Editing a nanobody against a Flavihumibacter lipocalin-like protein

The target is a lipocalin-like domain-containing protein from Flavihumibacter, possibly just one domain of it. The binding site lies mostly on its strands and neighbouring loops.

Target sequence: MKKLFWLTITICFLGSCKKAIEKKKEDIVLDAMTNGQWYVHSFREGSKDITGDFAPYSFQFYRDGRVSALSEGSEDKGTWAADVDARTITSDFPNAADPVRKLNAAWKITDNSWDYVKAETTVQGIKNLLHLKKK

Starting nanobody: QVQLQESGGGLVQAGGSLRLSCVASGRTVSILSMVWFRQAPGKERKFVAAIIGSRTNYAESVKGRFTISRDNAKNTVHLQMNSLKPEDTAVYYCHSLVSSNNEAYWGKGTQVTVSS

Here is the predicted structure of the unmutated complex.
């Protein structure tokens, strides 16, 4: 009985450790994204640089999965989620027009720190490159 | 091309329940996000609930009464609406971002009417 109990505890601990590590990584991503506001430092749509289109916008992420695109007293409301194992951030602003609508994608994170994120996605065969920085 | 179709609307008395469905069809894709909106006559379209990845989010007015869930095998998202109130009367629309080309789609809507 004691040996089976130790084996059961060991198996549970391994499963619990993995889940705890994933929770910790998710919390770090949530802390980084929700601390302060973000702006688009660069956006390339294939060979086009459309960074200027995003100049009026800042972005506020919330831990409950909301995100806001803010511009001159207006707000486009969206949703977002991170997948730490896939290294993706997905965002969806359902009512937004361009340029904010171009953020509606699953974004593969290619490089990041506390104060910047670089990501890429493909839309209809065109690769988009995104560089977000903290304000 | 993907199409979204809502179903499950209808007339119900206050305190009752309805279960809405939004089915994505057309090609084999997965749903990245699904958002339910509602629009009462003469009013702006309002957010109700969203599911994106493993996260769910609800408008404050529906928390505790509505539950969003997904069935990936059927490319379907459900909105379970309990303890319905006359204020929930609206056309309910689904909006989905799908994985194949990061394309967004809207359904045509389903009417929900809650009588007092």
């Amino acid at each position: 009985m004691k040996k089976l109990f130790w084996l059961t505890i060991t198996i549970c601990f391994l499963g619990s450790c993995k889940k705890a590590i994933e929770k910790k990584k998710e919390d770090i991503v949530l802390d980084a994204m929700t601390n302060g506001q973000w702006y688009v430092h660069s956006f390339r749509e294939g060979s086009k640089d459309i960074t200027g289109d995003f100049a009026p916008y800042s972005f506020q992420f919330y831990r409950d999965g909301r995100v806001s695109a803010l511009s001159e007293g207006s707000e486009d409301k969206g949703t977002w989620a991170a997948d730490v194992d896939a290294r993706t951030i997905t965002s969806d602003f359902p009512n937004a027009a361009d340029p904010v609508r171009k953020l509606n994608a699953a974004w593969k994170i290619t490089d990041n720190s506390w104060d910047y994120v670089k990501a890429e996605t493909t839309v209809q065969g065109i690769k988009n490159l995104l560089h977000l920085k903290k304000k | 091309q993907v199409q979204l179709q809502e179903s499950g609307g209808g007339l119900v008395q206050a305190g009752g329940s309805l279960r809405l469905s939004c089915v994505a069809s057309g090609r084999t894709v997965s749903i990245l996000s699904m958002v339910w909106f509602r629009q009462a006559p003469g009013k702006e379209r309002k957010f109700v609930a969203a599911i994106i990845g493993s996260r769910t989010n609800y408008a404050e007015s529906v928390k505790g009464r509505f539950t969003i869930s997904r069935d990936n095998a059927k490319n379907t998202v459900h909105l379970q609406m309990n303890s319905l109130k006359p204020e929930d009367t609206a056309v309910y629309y689904c909006h989905s971002l799908v994985s194949s080309n990061n394309e967004a789609y809207w359904g045509k809507g389903t009417q929900v009417t809650v009588s007092s």

All structures and binding outcomes here come from computation, not measurement. Residues are numbered sequentially along each chain, not by an antibody scheme. Each design edits the parent, meaning the best nanobody so far, and is compared with it.

Design 1. Against the target, the Ile52Tyr/Arg55Trp/Thr56Arg form is predicted to perform far worse than the parent. In the parent's CDR2, Ile52 rests on target Thr79, Trp80, Ala81 and Thr90, while Thr56 only grazes target Asp64. Binder Arg55 forms a salt bridge with target Glu26 and a hydrogen bond to the backbone of target Arg63. The edited nanobody cannot be placed reliably. Crowding by two aromatic side chains or loss of the salt bridge could be responsible, but no edit can be singled out.

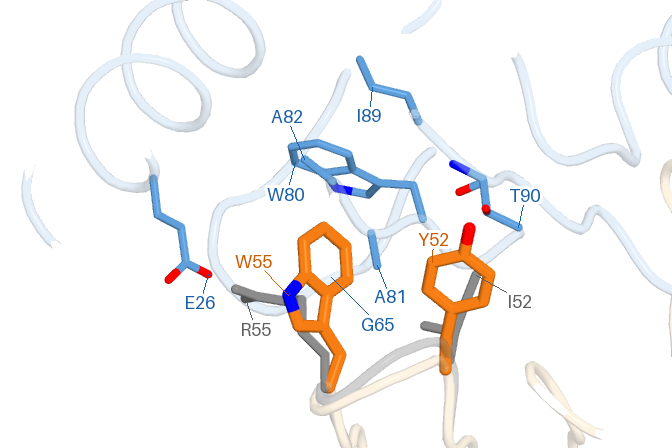
Ile52Tyr and Arg55Trp laid onto the parent's pose, with old side chains gray, new ones orange and target residues, including Glu26, Trp80, Ala81 and Thr90, blue. Here and below, any dashes link polar atoms that lie close in one sampled model; a bond that most other predictions lack is treated as absent in the text.

Design 2. The Asn101Leu change hurts predicted binding. Asn101, in CDR3, lies against target Gln124, whereas leucine finds no lasting partner. Binder Asn102 also loses its hydrogen bond to the backbone of target Ala106, and binder Ile52 loses touch with target Thr79. Asparagine may suit the polar glutamine better and help position its own neighbour. The parent stays.

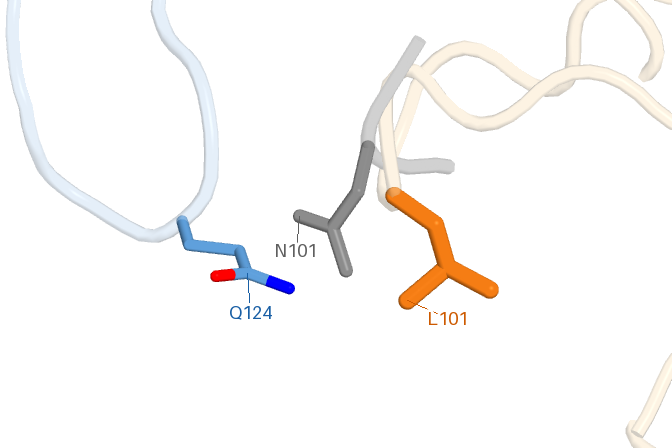
Asn101Leu with target Gln124.

Design 3. Here's my read on Val35Tyr: probably a gain in predicted affinity. Val35, in CDR1, touches only target Pro94. Tyrosine keeps that contact and reaches target Thr79 and Asp92, packing against both and hydrogen bonding to their backbones and to the threonine side chain. Its ring seems to fill unused space while delivering a hydroxyl to polar partners. Binder Leu32 and Arg55 also gain contacts with target Thr90 and Asp64, respectively. This design becomes the parent.

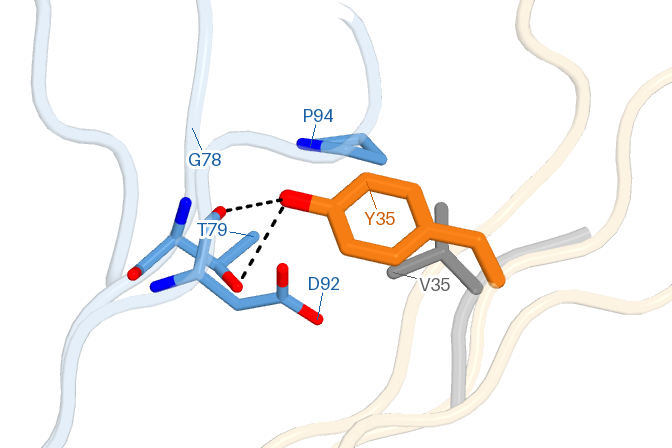
Val35Tyr with target Gly78, Thr79, Asp92 and Pro94.

Design 4. Predicted binding after Tyr35Ser/Arg55Ser/Asn57Ser: sharply reduced. Besides the Tyr35 network, the parent has hydrogen bonds from Arg55 and Asn57 to the target backbone at Arg63 and Asp64, with packing along target Asp64 to Arg66. No dependable complex emerges with the serines. They are probably too short to replace these contacts, though each edit's share is unknown. All three are dropped.

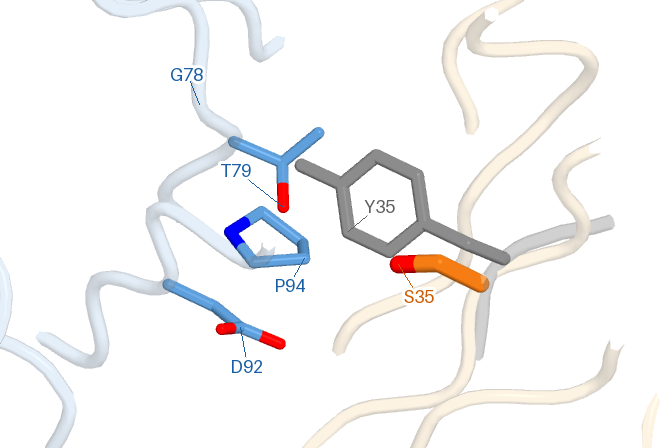
Tyr35Ser with target Gly78, Thr79, Asp92 and Pro94.

Design 5. The Tyr35Lys form is expected to perform far worse against the target than the parent, and its placement is uncertain. Lysine has length, but offers neither a flat ring for target Pro94 nor a hydroxyl for target Thr79 and Asp92. Burying its charge may cost more than the nearby aspartate repays. Tyr35 stays.

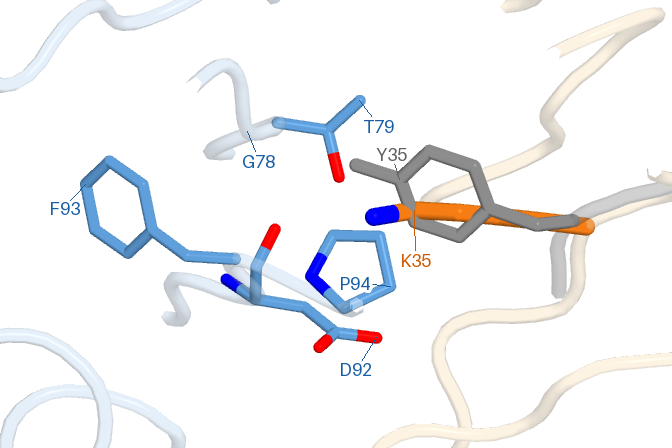
Tyr35Lys laid onto the parent's pose, near target Thr79, Asp92 and Pro94.

Design 6. The Asn102Ser change badly hurts modelled binding. Asn102, in CDR3, hydrogen bonds to target Thr121 and to the backbones of target Ala106 and Thr122. Serine keeps only the contact with target Ala105, and binder Arg55 also comes away from target Asp64. A short hydroxyl side chain apparently cannot bridge the partners that an amide can, so Asn102 stays.

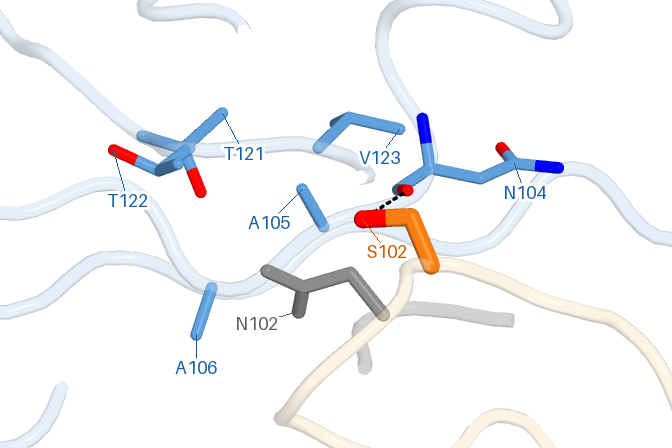
Asn102Ser with target Ala105, Ala106, Thr121 and Thr122.

Design 7. My read on Ile31Met: probably a gain in computed affinity. Neither residue at this CDR1 position makes a persistent contact with the target. Elsewhere, binder His95 gains packing against target Asp92, while binder Leu32 loses it against target Ala106. These shifts do not clearly explain the gain. Met31 joins Tyr35 in the parent.

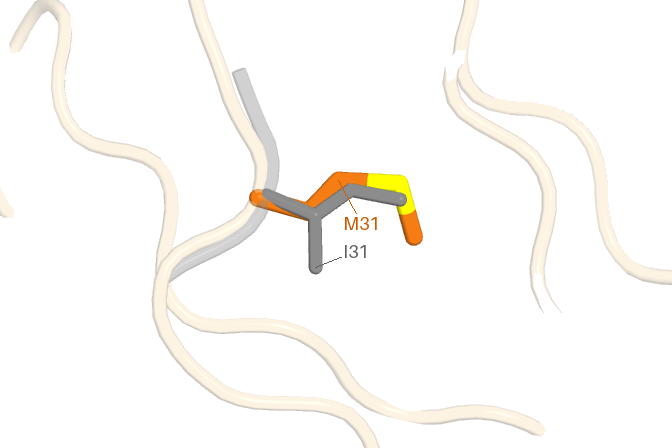
Ile31Met, with no target residue near enough to draw.

Design 8. Modelled binding after His95Tyr: greatly reduced. His95, in CDR3, hydrogen bonds to target Asp92 and sits against both it and target Pro94. With tyrosine, the nanobody has no trustworthy placement. The larger ring may be hard to accommodate within this parent's CDR3, and the edit is set aside.

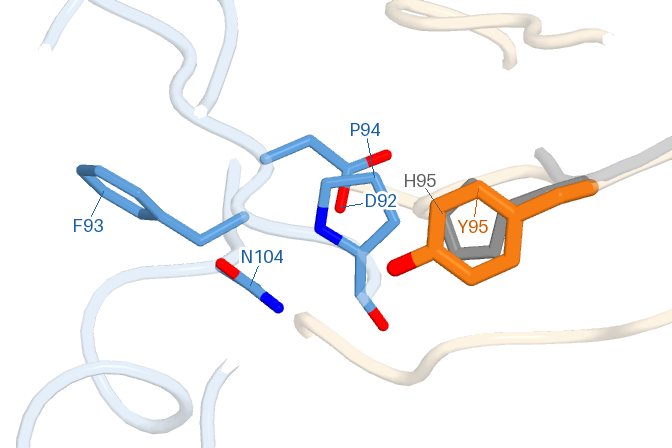
His95Tyr laid onto the parent's pose, near target Asp92, Pro94 and Asn104.

Design 9. Against the target, the Ile52Tyr form is predicted to fare far worse than the parent. Isoleucine fits against target Thr79, Trp80, Ala81 and Thr90, whereas tyrosine yields no reliable complex, perhaps because this strand surface leaves little room for a ring. The edit is thus damaging without its companions from design 1, though that does not clear them. Ile52 stays.

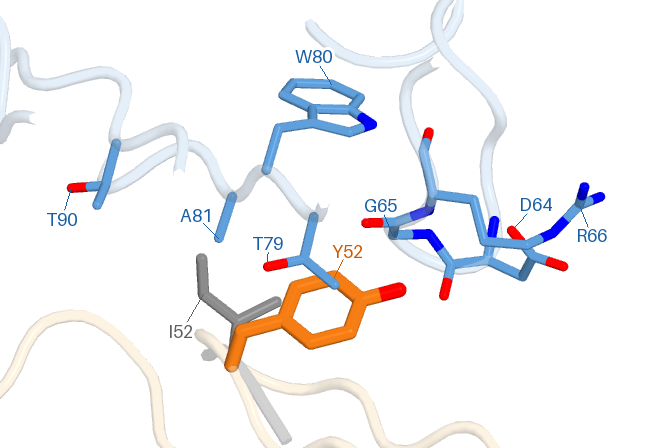
Ile52Tyr laid onto the parent's pose, near target Thr79, Trp80, Ala81 and Thr90.

Design 10. The His95Tyr/Ser100Gly/Glu103Val change helps predicted binding. Tyr95 makes the same kinds of contact with target Asp92 and Pro94 as histidine, and binder position 100 has no regular partner before or after. Val103 still touches target Gln124 but lacks glutamate's hydrogen bond. Binder Leu32 regains target Ala106, while binder Asn57 and Trp106 lose packing against target Arg66 and Pro94, respectively. Given design 8, Gly100, Val103 or both may let CDR3 adjust around the tyrosine. All three edits enter the parent.

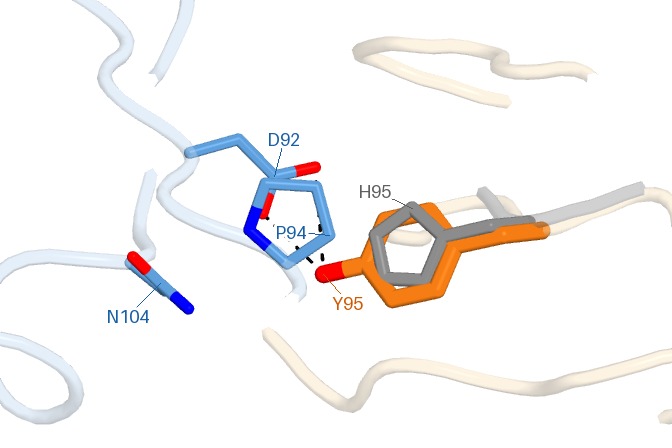
His95Tyr with target Asp92, Pro94 and Asn104.

Design 11. Here's my read on Leu97Pro: probably a large loss in predicted affinity. Leu97, in CDR3, nestles against target Asp92, Asn104 and Ala105. The proline form cannot be positioned with confidence. Proline reaches less far and restricts the backbone, so it may both remove packing and distort the loop. The parent stays.

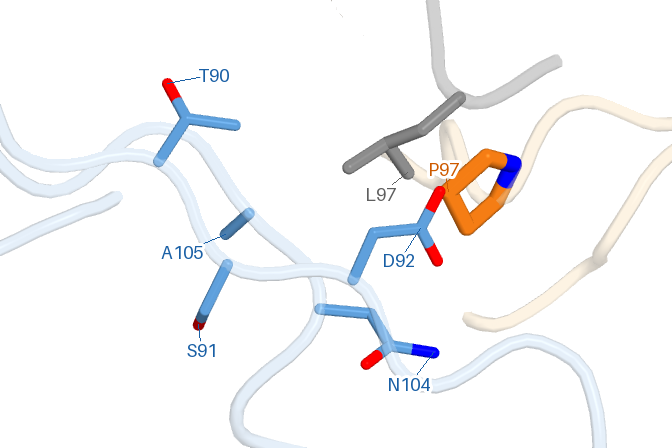
Leu97Pro laid onto the parent's pose, near target Asp92, Asn104 and Ala105.

Design 12. Computed binding after Leu32Asp: steeply reduced. Leu32, in CDR1, covers target Thr90 and Ala106, both of which offer methyl groups. Aspartate gives no convincing complex, plausibly because it puts a charge on a largely nonpolar patch. Leu32 stays.

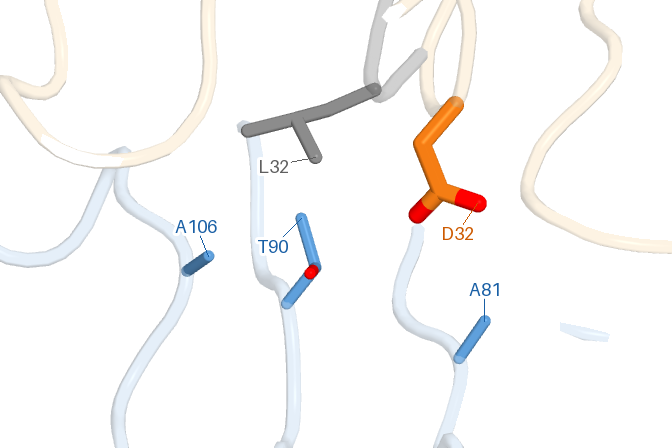
Leu32Asp laid onto the parent's pose, near target Ala81, Thr90 and Ala106.

Design 13. The Leu97Phe form is predicted to perform far worse than the parent. Leucine's fit against target Asp92, Asn104 and Ala105 gives way to an uncertain placement. Phenylalanine is also hydrophobic, so this result and design 11 suggest that shape matters here. Leu97 stays.

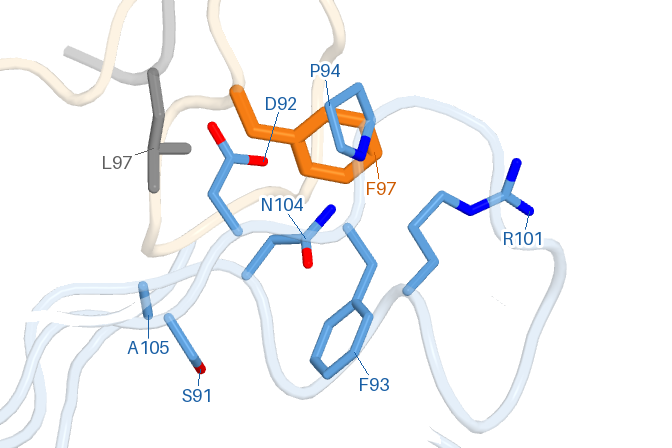
Leu97Phe laid onto the parent's pose, near target Asp92, Asn104 and Ala105.

Design 14. The Tyr95His change hurts modelled binding. Histidine retains the hydrogen bond to target Asp92 and the packing against it and target Pro94. Binder Trp106 recovers its contact with that proline, while binder Leu32 loses target Ala106, so the contacts offer little explanation. The reversal does isolate the position: tyrosine is favored alongside Gly100 and Val103, although histidine is favored without them. Tyr95 stays.

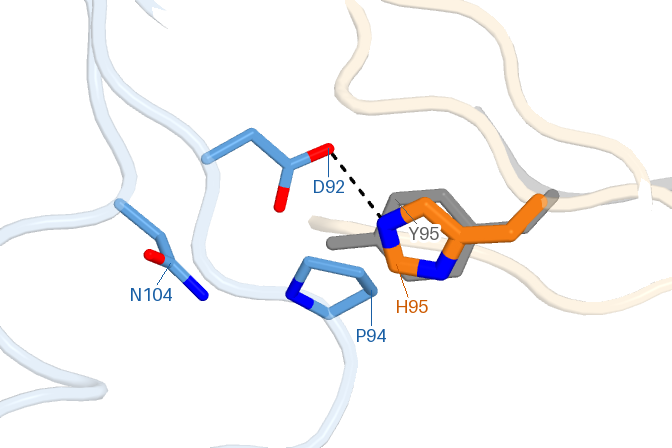
Tyr95His with target Asp92, Pro94 and Asn104.

Design 15. My read on Tyr95Lys: probably a large loss in computed affinity. Lysine could in principle pair with target Asp92, yet no credible complex results. Tyrosine and histidine both present a ring to that aspartate and to target Pro94, which may matter more than an opposite charge. The parent stays.

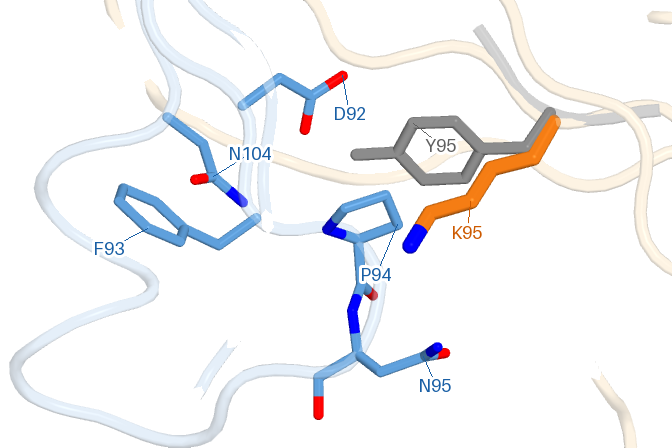
Tyr95Lys laid onto the parent's pose, near target Asp92, Pro94 and Asn104.

The best overall is design 10, which carries Ile31Met/Val35Tyr/His95Tyr/Ser100Gly/Glu103Val. It is predicted to bind far better than the starting nanobody, and its interface is modelled with confidence.

Final sequence: QVQLQESGGGLVQAGGSLRLSCVASGRTVSMLSMYWFRQAPGKERKFVAAIIGSRTNYAESVKGRFTISRDNAKNTVHLQMNSLKPEDTAVYYCYSLVSGNNVAYWGKGTQVTVSS

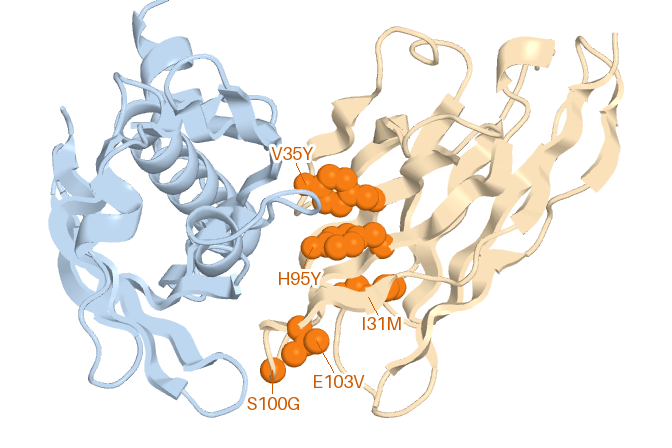
The whole final complex, with the target pale blue, the binder pale orange and side chains that differ from the start as orange spheres.

The predictions favor a binder that meets target Asp92 and Pro94 with rings able to hydrogen bond. Tyr35 does this while also reaching target Thr79, and position 95 prefers tyrosine when Gly100 and Val103 accompany it. Binder Ser33 and Phe37, never edited, touch the same patch. Around it, the predictions favor aliphatic packing from binder Leu32, Ile52 and Leu97, the hydrogen-bonding amide of Asn102, and asparagine over leucine at position 101. Binder Arg55 and Asn57 hold the target backbone at Arg63 and Asp64, though neither is tested alone, and binder Met31 is favored for unclear reasons.

On the binder, the predictions argue against lysine at 35 or 95, aspartate at 32, tyrosine at 52, proline or phenylalanine at 97, and serine at 102. This site appears to reward close fit and well-placed hydrogen bonds more than added charge or bulk alone.